Substitutions in a minibinder against RNA 2',3'-cyclic phosphodiesterase

The target was RNA 2',3'-cyclic phosphodiesterase from Gammaproteobacteria.

Target sequence: MKAIRAFFAVALPQSIQKNIWSVLEPLRNATPANLIRWTTPTYFHITLQFLQRLEIDHIQALTDGVHKVFKNKNKFYLELGTLEWFPASKKPRLISLSVGPQDILRDLSAGIGQVISGLNYPVESRPFRGHLTIGRVVNHNVMLQQLLPMELPIIPPVLIEEFYLIESKPGKEGSNYFPLAQFPLQ

Starting minibinder sequence: VELKPAPGGVFSTEEMRRNARENLAAYLSGEVEPELTEEQLEKPDPDAAYDHADLFGDEEFFERYP

Modelled complex:
């Protein structure tokens, strides 16, 4: 039985990837070396749904179902916000940008979830919380919470015209991503 | 035949769309087969597990999986 690890995500246009990377340069410069594995700009994304074990035989039905649900759904403007640690109340393991509108992202996630559930995959029942991971803490011996008050330049809202199904494979320096399908918005 | 990754560096969204079509076609034709074993699929990949925990605000995840 052949399966992959996959997720649905909003990917960012390359001009926005460069802009995010550029506005984060002061953060990277203020962070001690070897504490954070910074996300490669081409891998910036907002996860909508995750499939730990997607059977290859289901991909056609999955993609057909998602195309059908989204054939009349509108493009939207993604809002990028402030720096957040996760967990917020404990020793942080991720640093991310807040994103919005959360209600739009949650609706995308729910629409995909309908298709996933119809194929008998489990769908998370906890509240959806969209985010854009920009780094992962790799050295847990340093307290990083003092970096969060940093203000960032404003990044203009981003027109989102599509989302993707992406395979995740382990690599030497974190996960590698391989797109499998594209889902246009109207 | 090898899967084409999400493009590195500064690329157009057109390349991302093309790679998606080619990768899916490679799986559907059988030219490429999944690399992960069932055992690997059952265990959380660290990057995916962290993103999944954040996706649902599971702040206690790291106490269960230190």
């Amino acid at each position: 039985m052949k399966a992959i690890r996959a997720f649905f995500a909003v990917a960012l246009p390359q001009s926005i990837q460069k802009n995010i990377w550029s506005v984060l340069e002061p953060l990277r410069n203020a962070t001690p070396a070897n504490l954070i594995r910074w996300t490669t700009p081409t891998y910036f994304h907002i996860t909508l749904q995750f499939l730990q074990r997607l059977e290859i035989d289901h991909i056609q039905a999955l993609t057909d179902g998602v195309h059908k649900v989204f054939k009349n759904k509108n493009k939207f403007y993604l809002e990028l916000g402030t720096l957040e640690w996760f967990p917020a109340s404990k020793k942080p393991r991720l640093i991310s940008l807040s994103v919005g509108p959360q209600d739009i992202l949650r609706d995308l996630s729910a629409g995909i979830g309908q298709v996933i559930s119809g194929l008998n995959y489990p769908v998370e029942s906890r509240p959806f919380r969209g985010h854009l991971t920009i780094g992962r803490v790799v050295n847990h011996n340093v307290m990083l919470q003092q970096l969060l008050p940093m203000e960032l330049p404003i990044i203009p809202p981003v027109l989102i015209e599509e989302f993707y199904l992406i395979e995740s494979k382990p690599g030497k320096e974190g996960s590698n991503y391989f797109p499998l399908a594209q889902f246009p918005l109207q | 035949v090898e899967l084409k990754p999400a493009p590195g560096g500064v690329f157009s969204t057109e390349e991302m769309r093309r790679n998606a079509r080619e990768n899916l076609a490679a799986y559907l034709s059988g030219e490429v087969e999944p690399e992960l074993t069932e055992e690997q699929l059952e265990k959380p990949d660290p990057d995916a597990a962290y993103d999944h925990a954040d996706l649902f605000g599971d702040e206690e995840f790291f106490e269960r999986y230190p």

All structures and binding effects described here came from computation, and none was measured.

Candidate 1 carried N19K, in the binder's first helix, and for binding to the target the substitution was predicted to be neutral. The asparagine had only grazed target P179, whereas the longer lysine lay against it. Elsewhere, binder P5 lost contact with target F178, and binder A6 lost its backbone hydrogen bond to target Y177, which may have offset any gain. The starting design remained the parent sequence, the best so far and the base for further substitutions.

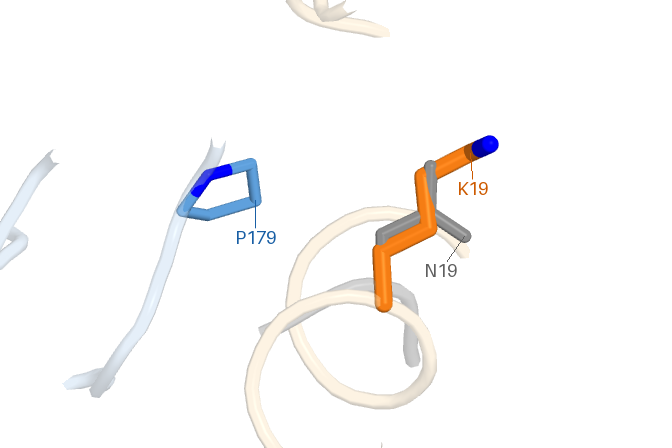
N19K beside target P179, with the old side chain in gray, the new one in orange and the target in blue. These views use one predicted model apiece and draw its polar contacts as dashes; the text goes by what most predictions agree on, which may be fewer bonds.

Candidate 2 combined V10D, F11A and F56L, and was expected to bind about as avidly as the parent sequence. In the binder's N-terminal loop, D10 and A11 formed backbone hydrogen bonds with target Q14, previously only brushed, and D10 paired with target K18. In the third helix, L56 kept target E124 and R126 but lost F128, while binder L55 lost target H131. Gains and losses may have cancelled, and the set was not kept.

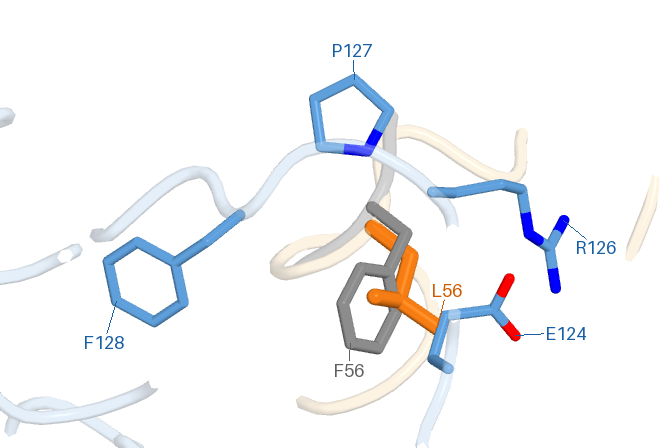
F56L with target E124, R126, P127 and F128.

Candidate 3 introduced A6W into the N-terminal loop, and its predicted affinity exceeded that of the parent sequence. Alanine had touched target Y43 and shared a backbone hydrogen bond with Y177. Tryptophan preserved both, spread across target A11, T42, H45, I166 and Y177, and hydrogen-bonded to the T42 backbone. The large indole probably filled a partly aromatic hollow that a methyl group had left empty. A6W became part of the parent sequence.

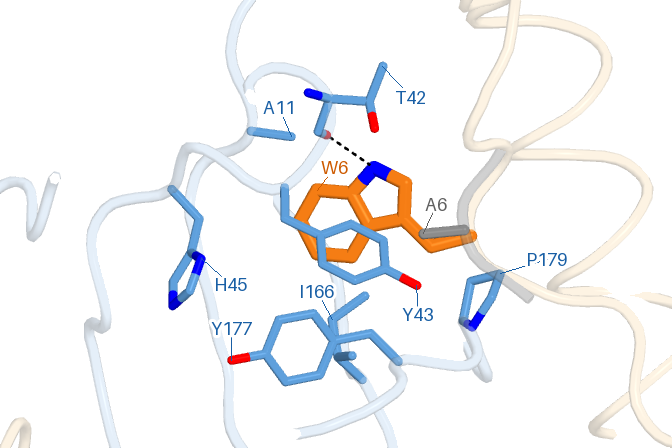
A6W among target A11, T42, Y43, H45, I166, Y177 and P179.

Candidate 4, the D51E variant, brought neither gain nor loss in predicted binding. From the third helix, aspartate had made a hydrogen bond to target T133 and a salt bridge with R136. Glutamate maintained these, rested against target T133 and added a hydrogen bond to H131. The site apparently accepted a carboxylate at either length, and D51 stayed.

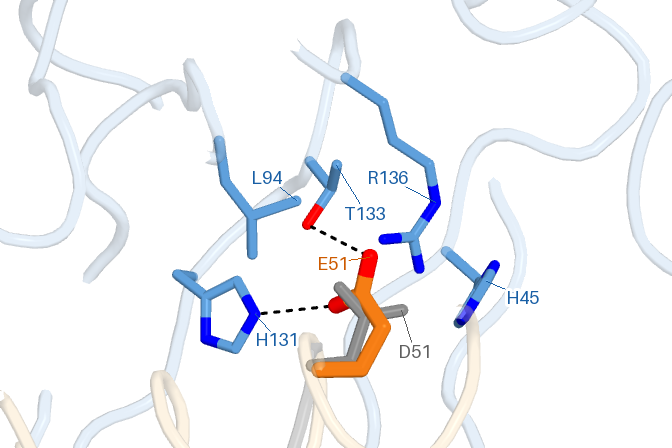
D51E with target H45, L94, H131, T133 and R136.

With R17W in candidate 5, the binder's modelled hold on the target was essentially unchanged. This first-helix arginine had formed a salt bridge with target E162 and leaned on Q182, and tryptophan retained only the Q182 contact. The charge pair therefore seemed dispensable, as salt bridges open to water often are. The substitution was not adopted.

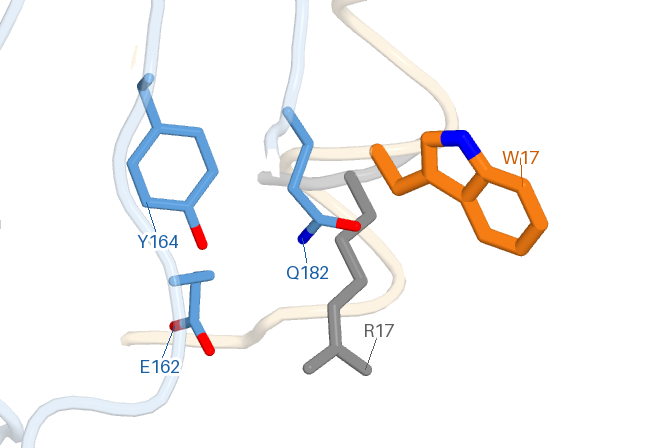
R17W near target E162, Y164 and Q182.

Candidate 6 placed R17H at the same position, and its computed effect on binding was neutral. Histidine replaced the salt bridge to target E162 with a hydrogen bond and touched Y164 as well as Q182. Since arginine, tryptophan and histidine fared alike, the position appeared to have little chemical preference. The parent sequence kept R17.

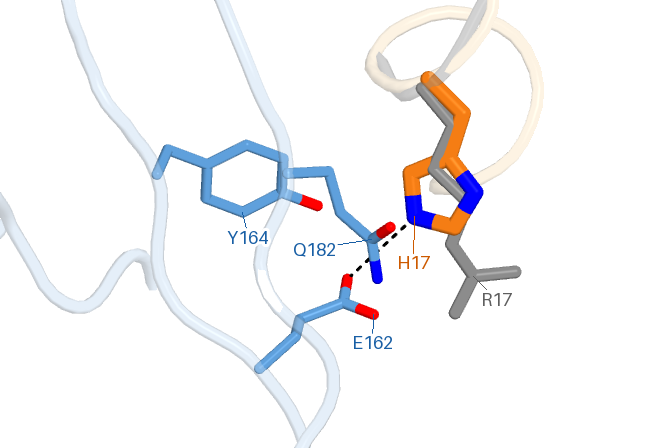
R17H near target E162, Y164 and Q182.

Candidate 7, the binder with G8E, was predicted to bind about as avidly as the parent sequence. The loop glycine had made a backbone hydrogen bond to target T42, while glutamate merely skimmed that residue. The bond probably contributed little by itself, and G8 was left in place.

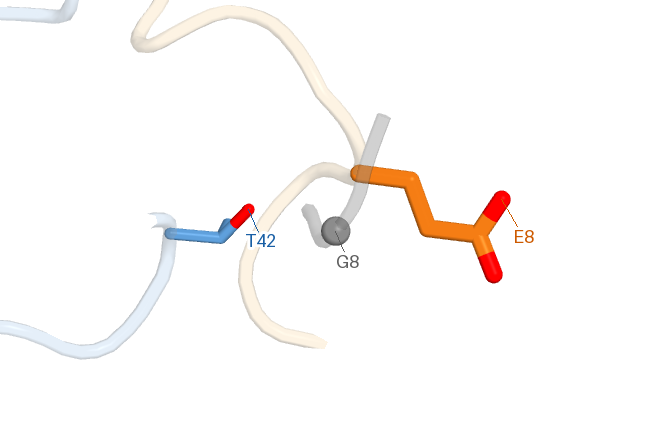
G8E beside target T42.

In candidate 8, the predicted affinity conferred by N23V trailed that of the parent sequence by a wide margin. The first-helix asparagine had hydrogen-bonded to the backbone of target P179. Valine, which has no polar group on its side chain, rested on target L180 instead. Binder A20 also lost target P179, and new contacts from binder W6 and D45 did not compensate. The missing hydrogen bond was the likeliest cause, perhaps aggravated by valine's modest fit to helices. N23 was retained.

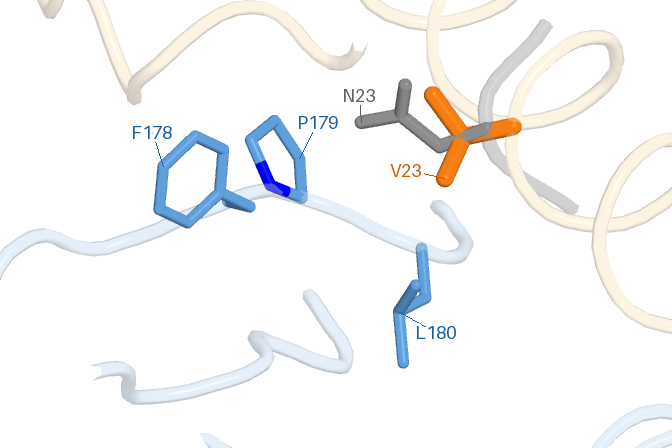
N23V with target F178, P179 and L180.

Candidate 9, the variant with K4R, T13A and D54A, was a keeper, predicted to bind the target better. Binder positions 4 and 13 had only marginal contacts before and after. In the third helix, A54 stayed against target F86 and H131 but gave up L94 and the aspartate's salt bridge with R129, while binder V10 gained target Q14. Alanine may have stabilized the helix or avoided the cost of burying a charge beside hydrophobic residues, but no substitution was tested alone. All three entered the parent sequence.

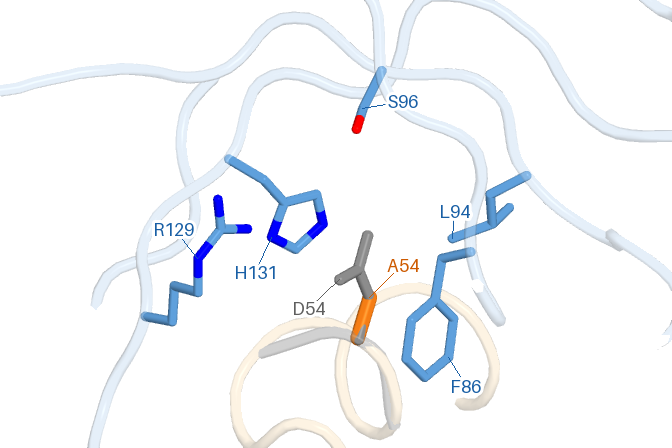
D54A with target F86, L94, S96, R129 and H131.

With A20M in candidate 10, the binder's predicted hold loosened. The first-helix alanine had sat against target P179, L180 and A181, and methionine also reached Y164 and Q182. However, binder W6 exchanged target T42 and H45 for Y164 and P179, and binder G8 lost its hydrogen bond to target T42. Extra bulk at a close-fitting spot may have displaced the N-terminal loop. The substitution was discarded.

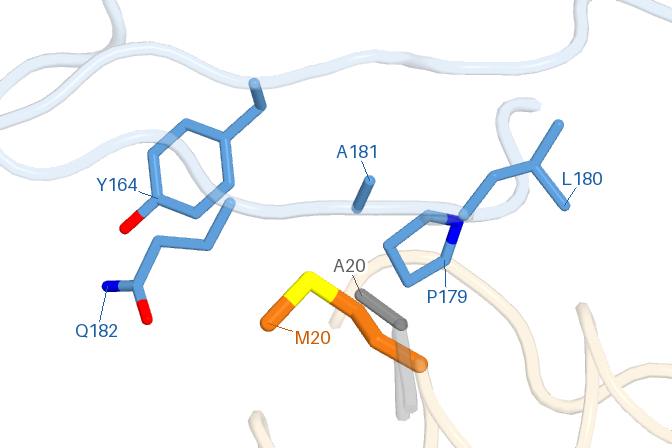
A20M with target Y164, P179, L180, A181 and Q182.

Candidate 11 carried Y27Q, which was predicted to be strongly detrimental to binding. From the first helix, tyrosine had lain against target I56, E167 and L180 and hydrogen-bonded to E167. Glutamine preserved that bond and the I56 contact but lost the rest of the packing, and binder W6, G8 and F11 shed contacts too. This suggested that the broad aromatic ring mattered and that a hydrogen bond could not stand in for it. Y27 stayed.

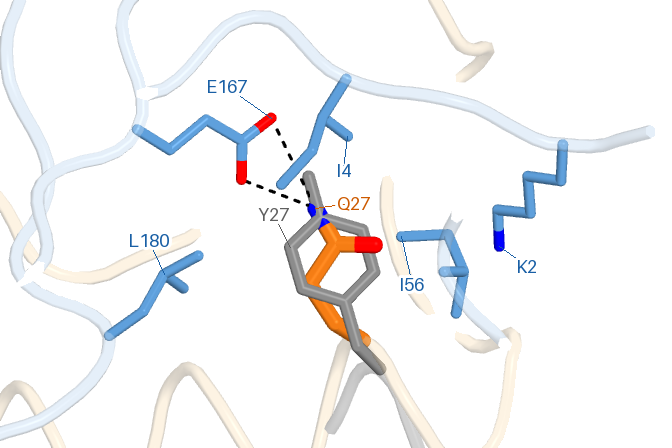
Y27Q with target K2, I4, I56, E167 and L180.

Candidate 12, with D47Q in the third helix, was expected to bind about as avidly as the parent sequence. Aspartate had made salt bridges with target R37 and R136 and hydrogen bonds with S175, whereas glutamine simply lay against R136. Binder F11, A13 and L36 gained contacts, and binder R17 lost its salt bridge. The contacts did not clearly explain why removing this polar network cost so little. D47 was kept.

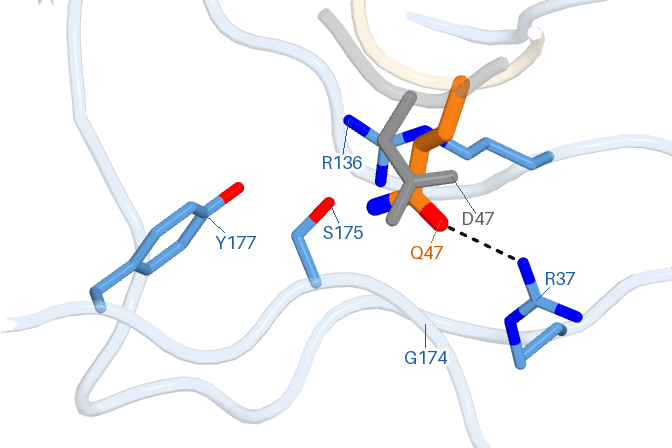
D47Q with target R37, R136, G174, S175 and Y177.

In candidate 13, the computed affinity conferred by P7S, G9S and A48M roughly equalled that of the parent sequence. Both loop serines stayed at the fringe of the interface near target T42, like the residues they replaced. In the third helix, M48 kept alanine's contact with target F50 and extended to R5 and S168. Binder W6 and F11 traded some contacts for others, and binder P5 lost target F178. The set was not carried forward.

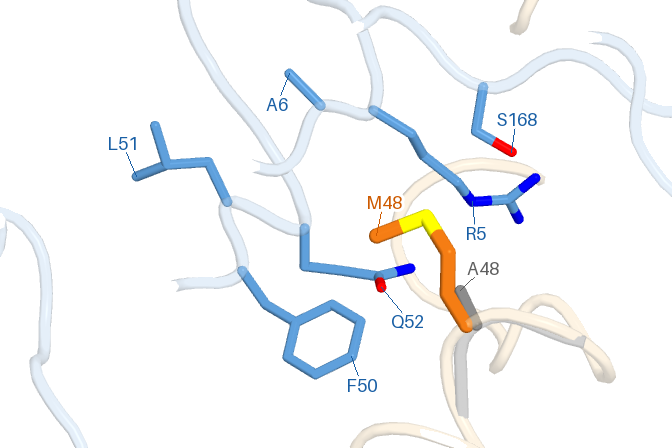
A48M with target R5, A6, F50, L51, Q52 and S168.

Candidate 14, the variant with L36P, H52F and G57P, was predicted to bind worse and was dropped. Binder F52 added target E124 to the histidine's F50 contact, and binder P57 met target R129. In the loop after the first helix, P36 largely lost the leucine's contact with target P170, and binder Q40, K43 and D45 all lost interactions with target R5. Proline restricts the backbone and may have reshaped this stretch, although the loss could not be assigned to one substitution.

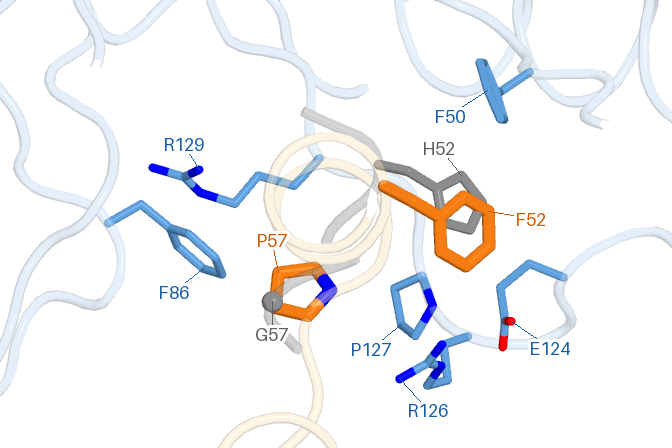
H52F and G57P with target F50, F86, E124, R126, P127 and R129.

With L55A in candidate 15, the binder's modelled hold on the target tightened. This third-helix alanine kept the contact with target F128 and the backbone hydrogen bond with R129, but lost the leucine's reach to T47 and H131. Farther away, binder G9 gained a hydrogen bond to target T42, binder F11 changed partners, and binder R17 and L41 lost contacts. These changes offered no clear explanation, though a smaller side chain may have let the helix sit more comfortably. L55A joined the parent sequence.

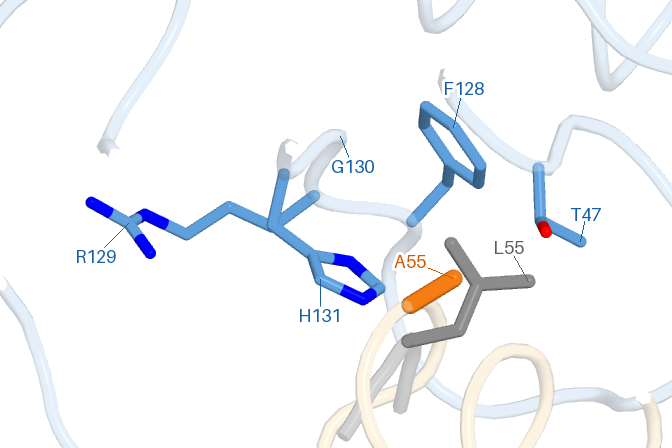
L55A with target T47, F128, R129, G130 and H131.

Candidate 16 carried K43R, in the loop before the third helix, and for binding it was predicted to be neutral. Lysine and arginine made the same backbone hydrogen bond to target Q52, so the exchange of basic side chains probably had little to act on. The parent sequence kept K43.

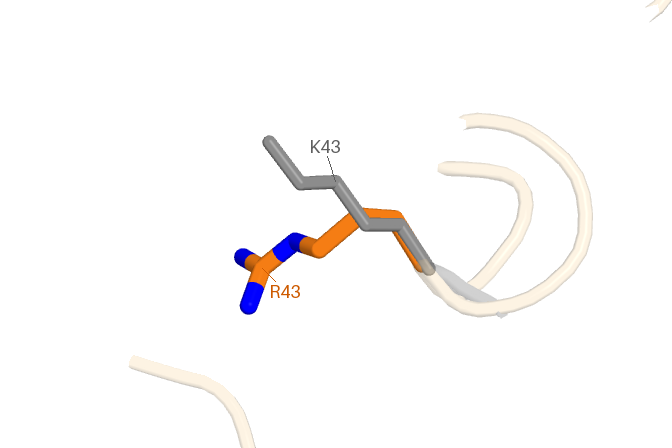
K43R, with no target residue near enough to be drawn.

Candidate 17, the binder with A13Q in the first helix, was expected to bind about as avidly as the parent sequence. Glutamine touched target E162 in place of alanine's backbone hydrogen bond to Q182. Binder R17 recovered its salt bridge with target E162 and binder F11 regained target Q17, while binder W6, G9 and V10 lost interactions. The exchange appeared to be even, and A13 stayed.

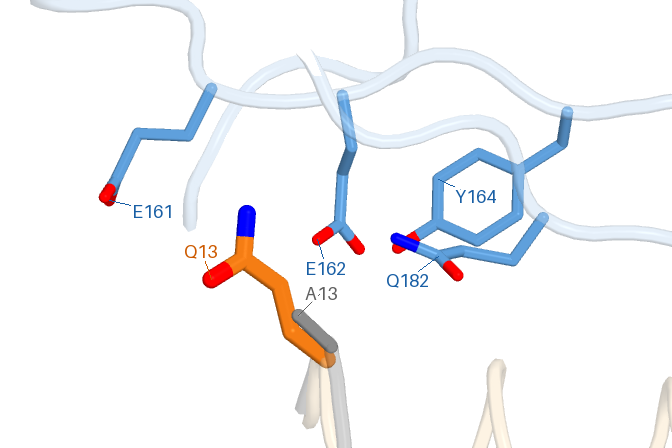
A13Q with target E161, E162, Y164 and Q182.

In candidate 18, the predicted affinity conferred by N23W, P44L and A48L fell far below that of the parent sequence. Binder W23 lay against target F178 and L180 but lacked the hydrogen bond to the P179 backbone. Binder L44 remained peripheral, and L48 added target R5 and S168 to the existing F7 and F50 contacts. Binder W6 lost its packing against target Y43 and its hydrogen bond to T42. The parallel with N23V made position 23 a plausible cause, though the combination did not isolate it. None of the three was kept.

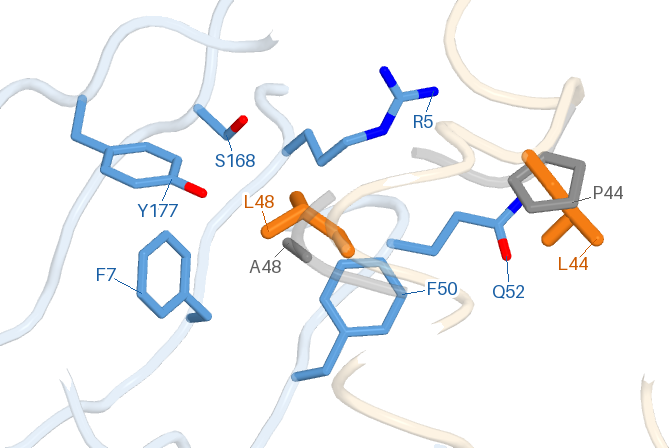
A48L and P44L with target R5, F7, F50, Q52, S168 and Y177.

The best design overall was candidate 15, which carried K4R, A6W, T13A, D54A and L55A. It was predicted to bind far better than the starting design, and its interface was modelled with confidence.

Final sequence: VELRPWPGGVFSAEEMRRNARENLAAYLSGEVEPELTEEQLEKPDPDAAYDHAAAFGDEEFFERYP

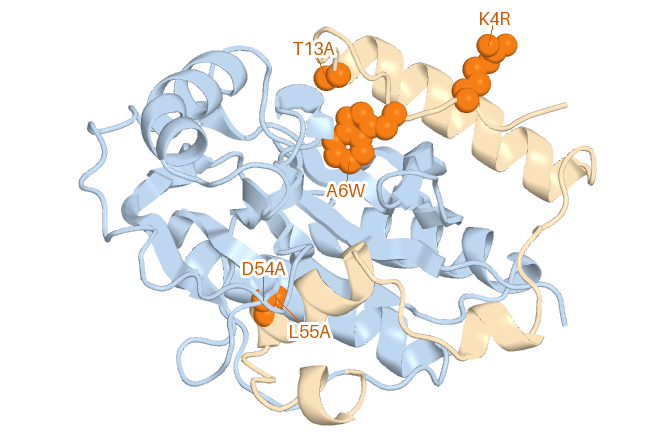
The whole final complex, with the target in pale blue, the binder in pale orange and the side chains that differ from the start as orange spheres.

Taken together, the predictions favored a binder anchored by its N-terminal loop and first helix along target Y177 to A181 and the surrounding surface. They favored tryptophan at binder position 6, against target Y43, H45, I166 and Y177, and a small residue at binder position 20. They also favored asparagine at binder position 23, bonded to the target P179 backbone, and tyrosine at binder position 27, against target I56, E167 and L180. In the third helix they preferred alanine to leucine at position 55, beside target F128. Alanine at position 54 was supported only together with K4R and T13A.

The predictions were largely indifferent to the single substitutions tried at binder positions 8, 13, 17, 19, 43, 47 and 51. Acidic residues at 47 and 51 complemented target R136, although the charge at 47 appeared dispensable. The changes to avoid were a hydrophobic replacement for N23, loss of the ring at 27, added bulk at 20, and the combination of loop prolines at 36 and 57 with H52F. Added contacts alone were a poor guide, since a larger side chain improved predicted binding at position 6, while the smaller one did better at positions 20 and 55.